Q: The target is an archaeal SCP2 domain-containing protein: MGSRDVLASIVEKVNSSGIGEKELSGFNKTFQFKVSDASPFYVKIENGKVSLNDGEAQSPSATISATDALLTDLFNGKVDAVAAFMQGKLRVSGDIFSAQKLTSIVGKYRK

The starting binder is an antibody Fv: VH: QVQLVQSGAEVKKPGSSVKVSCKASGGTLIIVYVHWVRQAPGQGLEWIGRIDLDDGGTNYNQKFKGRATITADKSTSTAYMELSSLRSEDTAVYYCARFEFDFKTVSLYWGQGTLVTVSS VL: QIQLTQSPSSLSASVGDRVTITCSASSSVYSVYWYQQKPGKAPKAWIYYTNILASGVPSRFSGSGSGTDYTLTISSLQPEDFATYYCQQYYYLPRTFGGGTKVEIK

The predicted pose of the binder on its target:
Amino acid sequence: MGSRDVLASIVEKVNSSGIGEKELSGFNKTFQFKVSDASPFYVKIENGKVSLNDGEAQSPSATISATDALLTDLFNGKVDAVAAFMQGKLRVSGDIFSAQKLTSIVGKYRK
Amino acid sequence: QVQLVQSGAEVKKPGSSVKVSCKASGGTLIIVYVHWVRQAPGQGLEWIGRIDLDDGGTNYNQKFKGRATITADKSTSTAYMELSSLRSEDTAVYYCARFEFDFKTVSLYWGQGTLVTVSS
Amino acid sequence: QIQLTQSPSSLSASVGDRVTITCSASSSVYSVYWYQQKPGKAPKAWIYYTNILASGVPSRFSGSGSGTDYTLTISSLQPEDFATYYCQQYYYLPRTFGGGTKVEIK
Repeated sequence: MGSRDVLASIVEKVNSSGIGEKELSGFNKTFQFKVSDASPFYVKIENGKVSLNDGEAQSPSATISATDALLTDLFNGKVDAVAAFMQGKLRVSGDIFSAQKLTSIVGKYRK
Repeated sequence: QVQLVQSGAEVKKPGSSVKVSCKASGGTLIIVYVHWVRQAPGQGLEWIGRIDLDDGGTNYNQKFKGRATITADKSTSTAYMELSSLRSEDTAVYYCARFEFDFKTVSLYWGQGTLVTVSS
Repeated sequence: QIQLTQSPSSLSASVGDRVTITCSASSSVYSVYWYQQKPGKAPKAWIYYTNILASGVPSRFSGSGSGTDYTLTISSLQPEDFATYYCQQYYYLPRTFGGGTKVEIK
């Protein structure tokens, strides 16, 4: 099961929670995932809803680059995102602060 | 420099709860986490969990999930750790540790510790 | 979870001795932190990122290692170096600590 599938499960939990709409209503961002060994995908957060999309976004707020395995471990909470960034295993360009907030959202809605 | 001051020592009965506070003064950096770590008498260090002070996001050691609750009040720069269903093996010094990161620089500050004793 | 095994658990050495402490991880962790703790005191950050000394740490301290094996070295032991030293991995969650190495001065 790859990183996209894990993230899809988290996205479904965010969207099915009534709390997600309140907590995300002002957070309109797009996060591009460039996966070195798998197809790219992006997450769009808009008007309190989250969508997971294949391919490349037009104008992403931030771009996150990593291997599929690392993203899978990050989304499953096995690896610390800040630690992965400090070690150069997770690269982030663009709006780094919004990307950090994404890690908090993932952590909150992960089982 | 950042200073962390924790609440005072506590003596608790088994089955009760404890809430330890950690107040910070000084310091403003981009990423700020407060970690909680404990140390049983004569033993090593054990990570309990952390909170992101920006948005309240938490991560817990699975060993403590369900019993530990970490919260923060940004207006008072204070983090809290509550541990419920206390047992004698929870007797330890509980430390807060403040991790600050600005994408180049790391600083880690420790509170003075709070002794929690759980006894009948 | 990643287990960190420190060796030795304790040691006694004379002022001026070279002291080496090891930290072995159950799987690769890429880097470790080191902490110094004196009796009755909170730990202090000592070495970040395997080999970066924290502010105020004397240059007689050094760190090295990669993958699963890490070391802290004191090139010429001083009386103020009496303490317990802990390694910590932080890449995988939960964060875990080594069991500590108590350094005693003869």

How does it sit on the target?

A: All structures and binding effects here are predicted from modelled interfaces, not measured. Numbering is sequential along each chain; binder residues carry VH or VL, and unprefixed residues are the target's.

VH F99, VH F101 and VH F103 in CDR-H3 cover a hydrophobic helical surface formed by V82, F85, M86, I96 and F97. CDR-H2 hydrogen-bonds to Q100 and S104. CDR-L3 follows the loop from K78 to D80, pairing backbone with backbone, while VH R50 and VL R95 form salt bridges with D80.

Q: In CDR-L3, VL Y90 touches A83 and M86 and hydrogen-bonds to Q87, while VL L93 lies against V79 and D80 and bonds to K78's backbone. What would you expect from VL Y90F/L93K?

A: Expect much weaker binding, likely. No reliable pose emerges, so contacts cannot explain the loss, and neither mutation can be singled out.

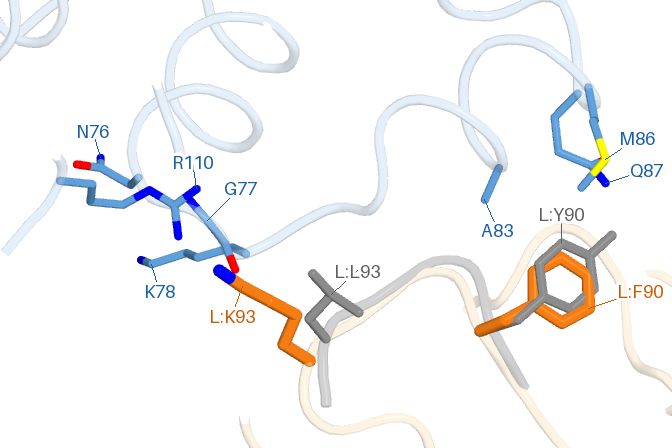
VL Y90F/L93K overlaid on the template's pose near K78, A83 and Q87, with old side chains gray, new ones orange and target residues blue. Dashes in these pictures mark polar contacts in a single prediction; the description keeps to bonds found in a majority of the models.

Q: VH R50 in CDR-H2 pairs with D80. How does the VH R50W mutant compare with the template?

A: It is predicted to bind far more weakly, with no dependable pose. Tryptophan is bulky and uncharged, so losing the salt bridge, crowding the site, or both could be responsible.

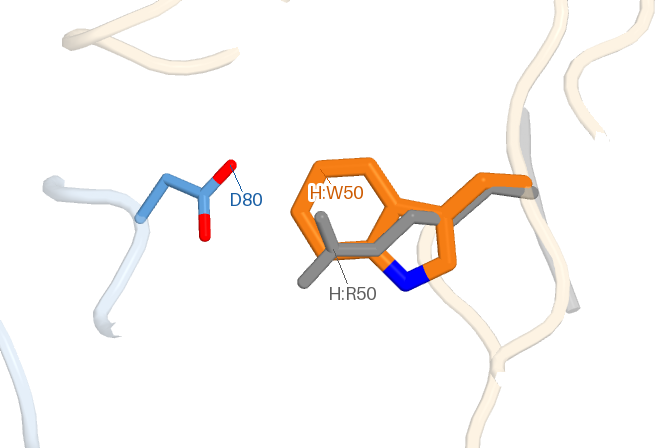
VH R50W overlaid on the template's pose beside D80.

Q: Back to VL Y90, against A83, M86 and Q87. Is VL Y90S beneficial, detrimental or neutral?

A: Beneficial, by prediction, and it becomes the template. Serine only grazes D80 and A83 and gives up the Q87 hydrogen bond. Lost contacts do not explain a gain, though a smaller residue may let the loop settle more comfortably.

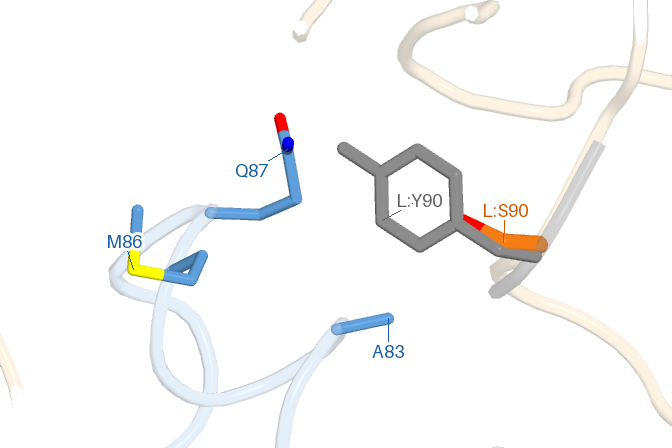
VL Y90S beside A83, M86 and Q87.

Q: In CDR-H2, VH D54 has no stable contact and VH D55 hydrogen-bonds to S104. Is VH D54N/D55H tighter, looser or the same?

A: Tighter in the model, and both mutations carry forward. The histidine hydrogen-bonds to Q100 and rests against K101 and S104, while the asparagine stays unengaged. Added packing or reduced negative charge may help, but their shares cannot be separated.

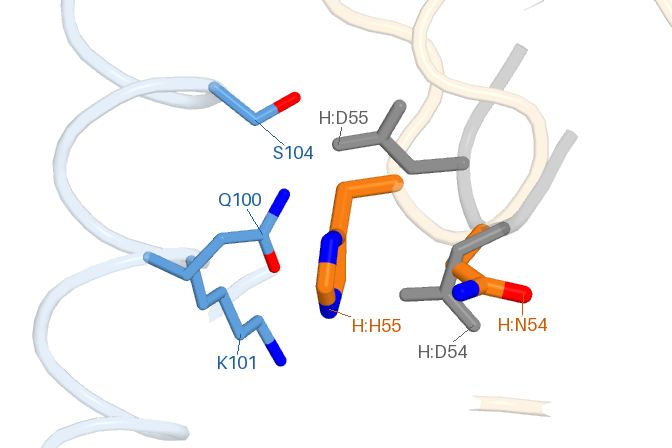
VH D54N/D55H with Q100, K101 and S104.

Q: VH T58 in CDR-H2 brushes G107 and R110, and VH F103 nestles against F85, I96 and F97. How would you classify VH T58R/F103Q?

A: Strongly detrimental to predicted affinity. The arginine finds no lasting partner, and the glutamine keeps only I96. A polar amide probably covers this hydrophobic patch poorly, although the arginine may contribute.

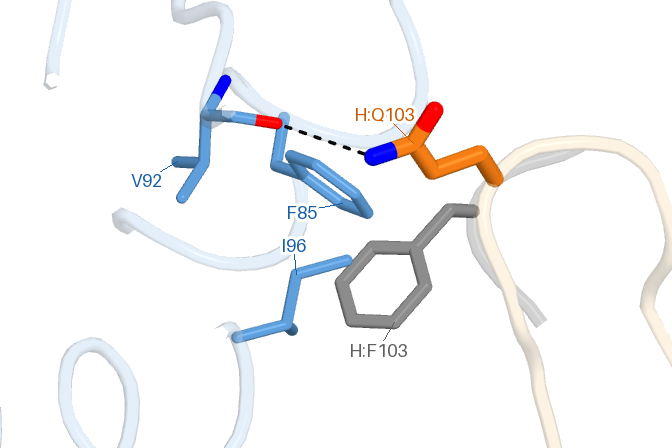
VH F103Q near F85, V92 and I96, with the template overlaid on the mutant's pose.

Q: VH I31 in CDR-H1 touches Q100, and VH F101 covers V82, F85 and M86. What should I expect from VH I31Y/F101Y?

A: Expect weaker binding, likely. VH Y31 adds contact with F97, but VH Y101 trades F85 and M86 for a hydrogen bond to Q100, and VH F99 loses V82. The new hydroxyl may draw the ring off its hydrophobic seat.

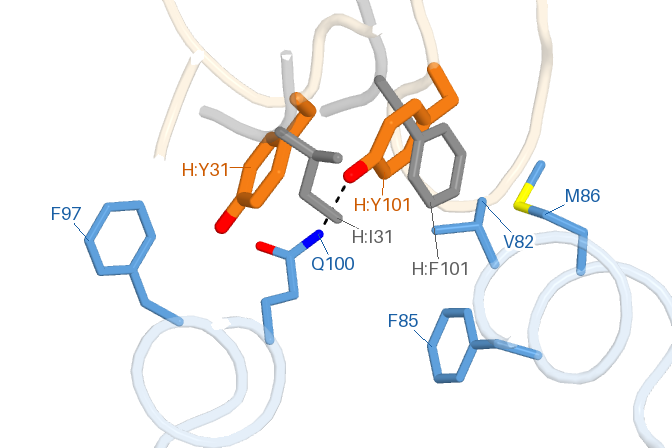
VH I31Y/F101Y with V82, F85, M86, F97 and Q100.

Q: VH D52 in CDR-H2 hydrogen-bonds to Q100, and VH F103 meets F85, I96 and F97. Describe how VH D52S/F103Y binds.

A: Far more weakly than the template, in the prediction. Serine hardly reaches Q100, and tyrosine loses F97. Either the missing hydrogen bond or a hydroxyl in nonpolar surroundings could be costly.

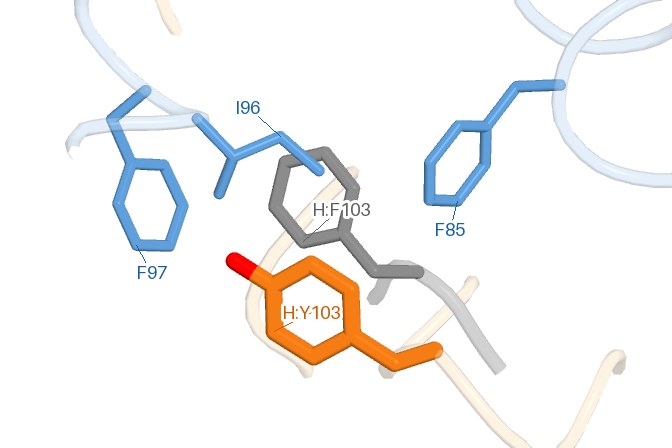
VH F103Y with F85, I96 and F97.

Q: In CDR-L3, VL Y91 spans V79, A83, A84, Q87 and K89 and bonds to D80's backbone; VL Y92 touches V79. Which label fits VL Y91V/Y92F?

A: Detrimental, with a large predicted loss. Valine keeps the backbone bond but no longer reaches A84, Q87 or K89, while phenylalanine still meets V79. That suggests the broad ring at VL 91 matters, without isolating it.

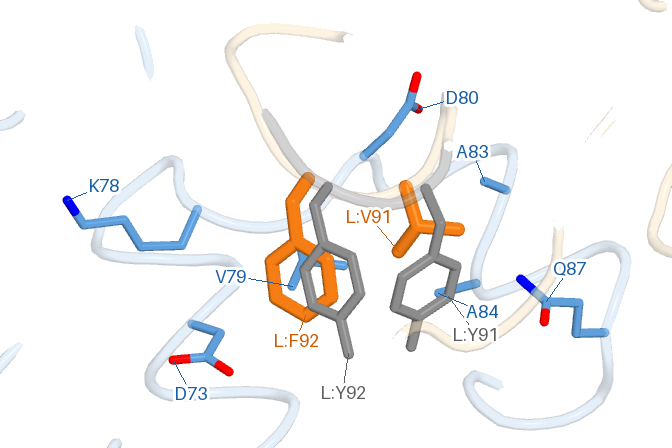
VL Y91V/Y92F with V79, D80, A83, A84 and Q87.

Q: VH I30 in CDR-H1 leans on F97, and VH F99 on V82. Your verdict on VH I30G/F99M?

A: About the same predicted binding, so the template stays. Glycine scarcely meets F97, but methionine maintains the V82 contact, suggesting that a flexible hydrophobic chain can stand in for this ring.

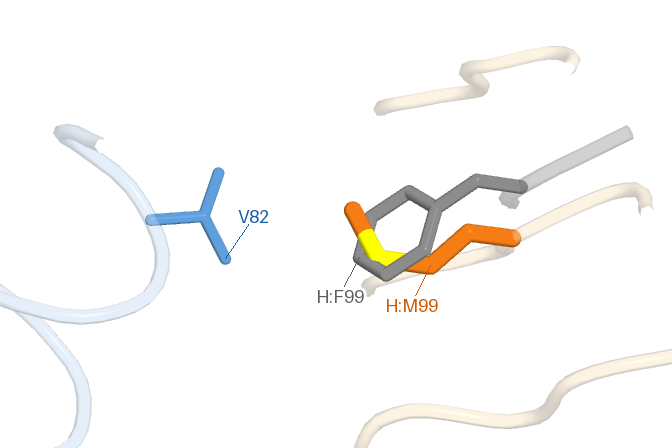
VH F99M beside V82.

Q: VH H55 bonds to Q100 and touches K101 and S104. VL R95 in CDR-L3 has no persistent contact in this template. Is VH H55Y/VL R95Y enhancing, neutral or detrimental?

A: Enhancing, as modelled, and this is the new template. VH Y55 lies along Q100, K101 and S104 and makes a backbone hydrogen bond to K108. VL Y95 both rests against D80 and hydrogen-bonds to it. Each offers packing plus a polar contact, so either could drive the gain.

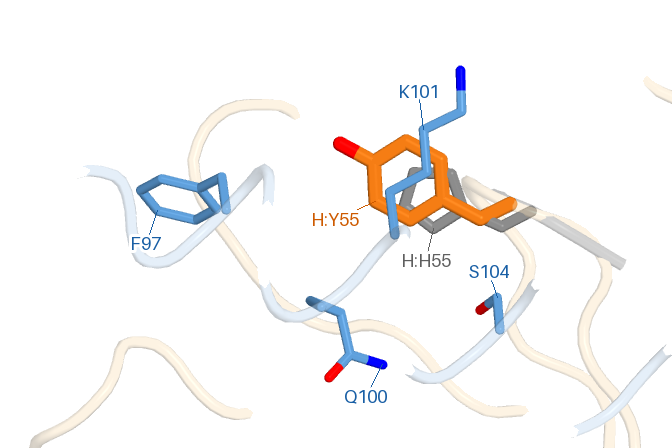
VH H55Y with F97, Q100, K101 and S104.

Q: VH N59 in CDR-H2 skims G77 and R110. What would you expect of VH N59T?

A: Expect roughly unchanged binding, so it is not kept. Threonine just brushes R110, and this peripheral position seems to contribute little.

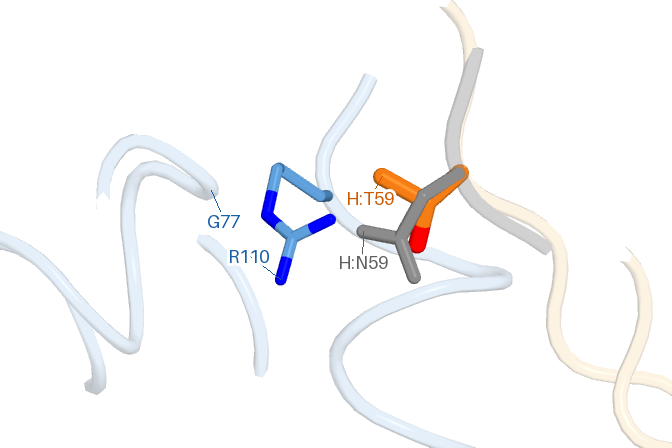
VH N59T near G77 and R110.

Q: VL L93 now lies against G77, K78 and V79, with its backbone bond to K78. How does VL L93D compare with the template?

A: It is predicted to bind much more weakly. The backbone bond survives, but the packing disappears. Aspartate probably lacks the necessary nonpolar surface, and nearby D80 may repel it.

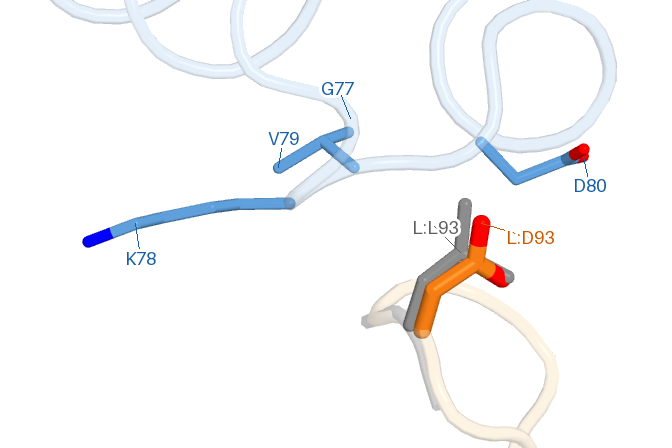
VL L93D with G77, K78, V79 and D80.

Q: VH G56 in CDR-H2 lightly contacts S104 and K108. Choose a label for VH G56E.

A: Neutral, by prediction, and the glycine stays. Glutamate forms no lasting contact, even with K108, so a nearby opposite charge does not guarantee a salt bridge.

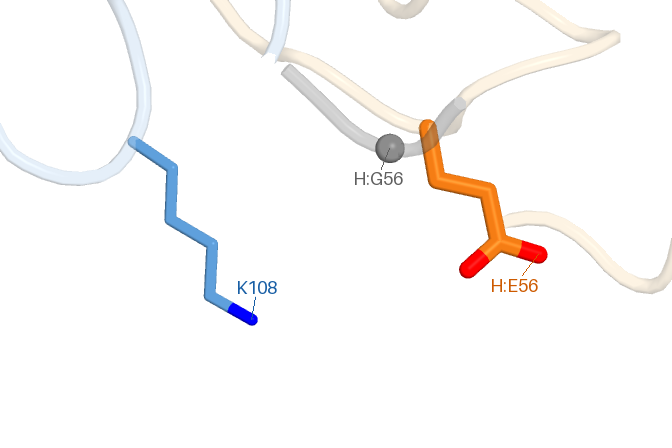
VH G56E near K108.

Q: VH K104 in CDR-H3 only grazes M86. Is VH K104R tighter, looser or the same?

A: About the same in the model, leaving the template unchanged. Arginine keeps both the charge and the marginal M86 contact, which probably explains the tolerance.

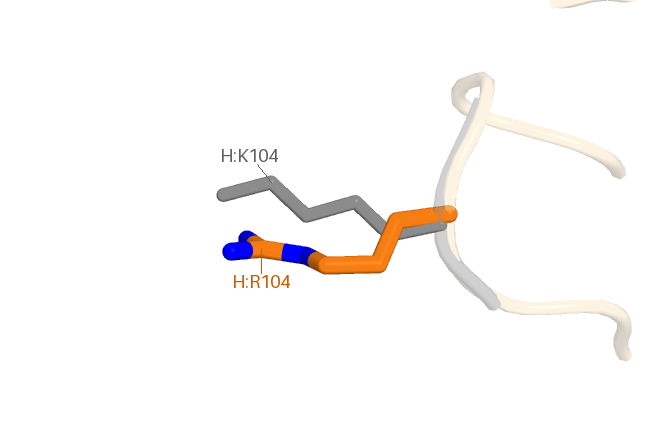
VH K104R, with no target residue close enough to draw.

Q: VH D52 bonds to Q100, while VH Y55 engages Q100, K101, S104 and K108. How would you classify VH D52R/Y55D?

A: Detrimental to computed affinity. Arginine hydrogen-bonds to Q100 and S104, but the aspartate at VH 55 contacts only S104. The new hydrogen bonds may not repay the lost aromatic packing, or arginine may carry its own cost.

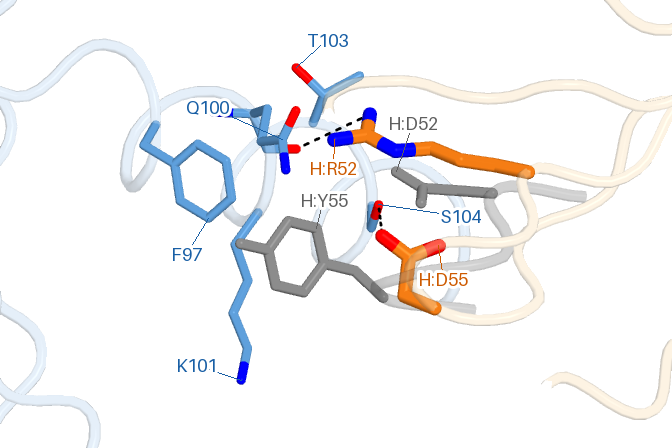
VH D52R/Y55D with Q100, K101 and S104.

Q: Near VH Y55 on that same helix, VH G57 skims S104 and K108. What would you expect from VH Y55M/G57P?

A: Expect roughly unchanged binding; neither mutation is kept. Methionine reaches E23, K101, S104, I105 and K108, and proline meets S104, G107 and K108. Broader packing may offset the hydrogen bonds to Q100 lost by VH Y33 and VH D52, as may a new one from VH N54.

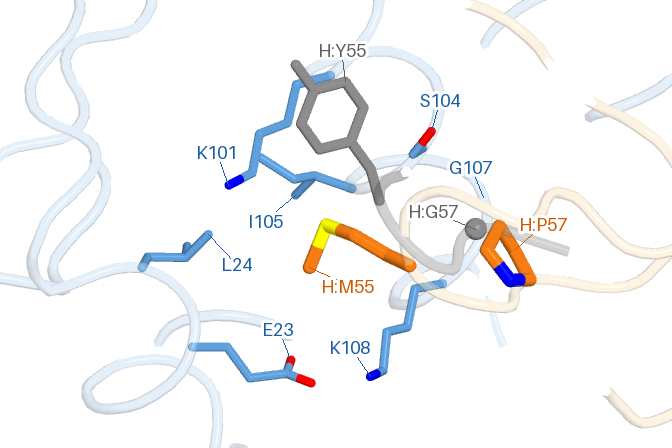
VH Y55M/G57P with E23, K101, S104, I105 and K108.

Q: VH D52 holds Q100, and VL L93 lines G77, K78 and V79. Describe the binding of VH D52S/VL L93V.

A: It is modelled as weaker than the template's. Serine loses the Q100 hydrogen bond, and valine loses V79 while keeping the K78 backbone bond. Both side chains may simply be too short.

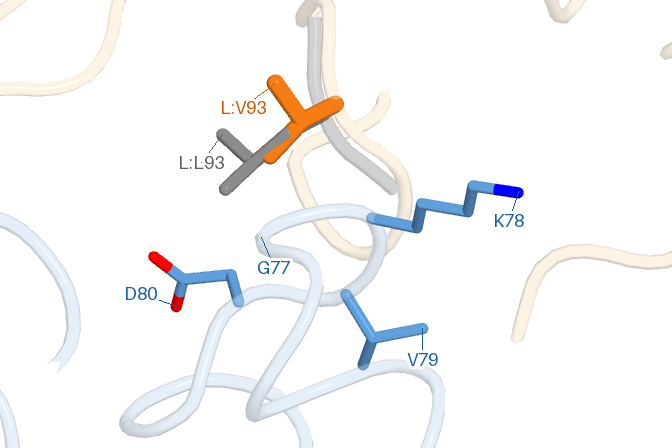
VL L93V with G77, K78, V79 and D80.

Q: VH L29 in CDR-H1 rests against F97. Is VH L29I beneficial, detrimental or neutral?

A: Neutral in the prediction, so leucine stays. Isoleucine has no stable target contact, which suggests this touch on F97 is dispensable.

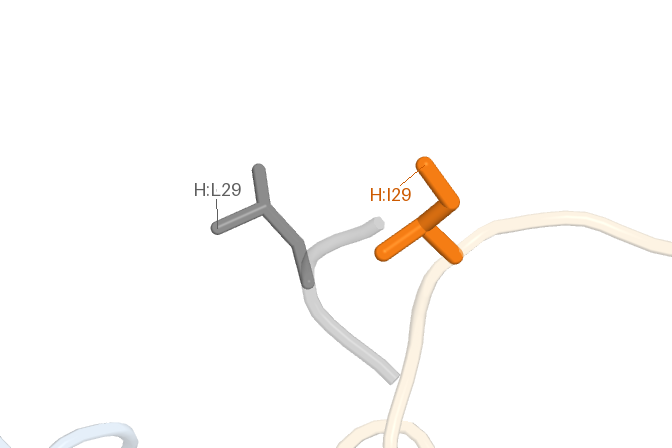
VH L29I, with the template overlaid on the mutant's pose and no target residue close enough to draw.

Q: Which design comes out best overall?

A: The one carrying VH D54N/D55Y and VL Y90S/R95Y. It has a confidently modelled interface and is predicted to bind far better than the start.

Its sequence is: VH: QVQLVQSGAEVKKPGSSVKVSCKASGGTLIIVYVHWVRQAPGQGLEWIGRIDLNYGGTNYNQKFKGRATITADKSTSTAYMELSSLRSEDTAVYYCARFEFDFKTVSLYWGQGTLVTVSS VL: QIQLTQSPSSLSASVGDRVTITCSASSSVYSVYWYQQKPGKAPKAWIYYTNILASGVPSRFSGSGSGTDYTLTISSLQPEDFATYYCQQSYYLPYTFGGGTKVEIK

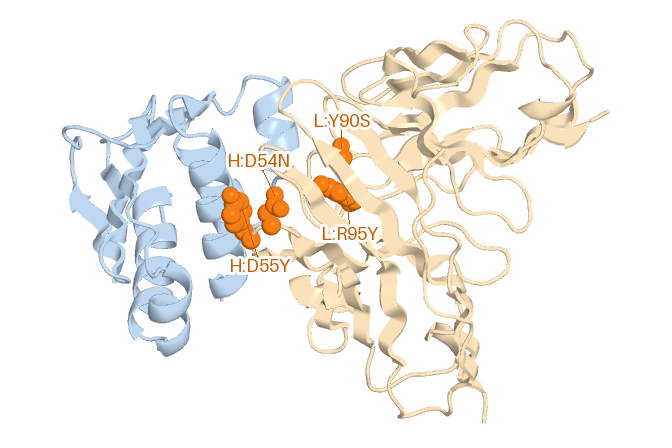
The final complex, with the target pale blue, the binder pale orange and side chains that differ from the start as orange spheres.

Q: What does this target want from a binder?

A: The predictions favor phenylalanines at VH 101 and VH 103 over the hydrophobic helical surface. Around the D80 loop, they favor a salt bridge from VH R50, a broad ring at VL 91, leucine at VL 93 and a small serine at VL 90. Tyrosine at VL 95 also suits D80, though its benefit appears only alongside another mutation. Along the helix from Q100 to K108, they favor a hydrogen-bonding aspartate at VH 52 and a large packing residue at VH 55, either tyrosine or methionine accompanied by VH P57.

They disfavor tryptophan at VH 50 and charge at VL 93. Judging from paired mutations, they also disfavor added polarity at VH 101 or VH 103, serine at VH 52 and valine at VL 91. Substitutions at lightly touching positions, such as VH 56, VH 59 and VH 104, make little predicted difference.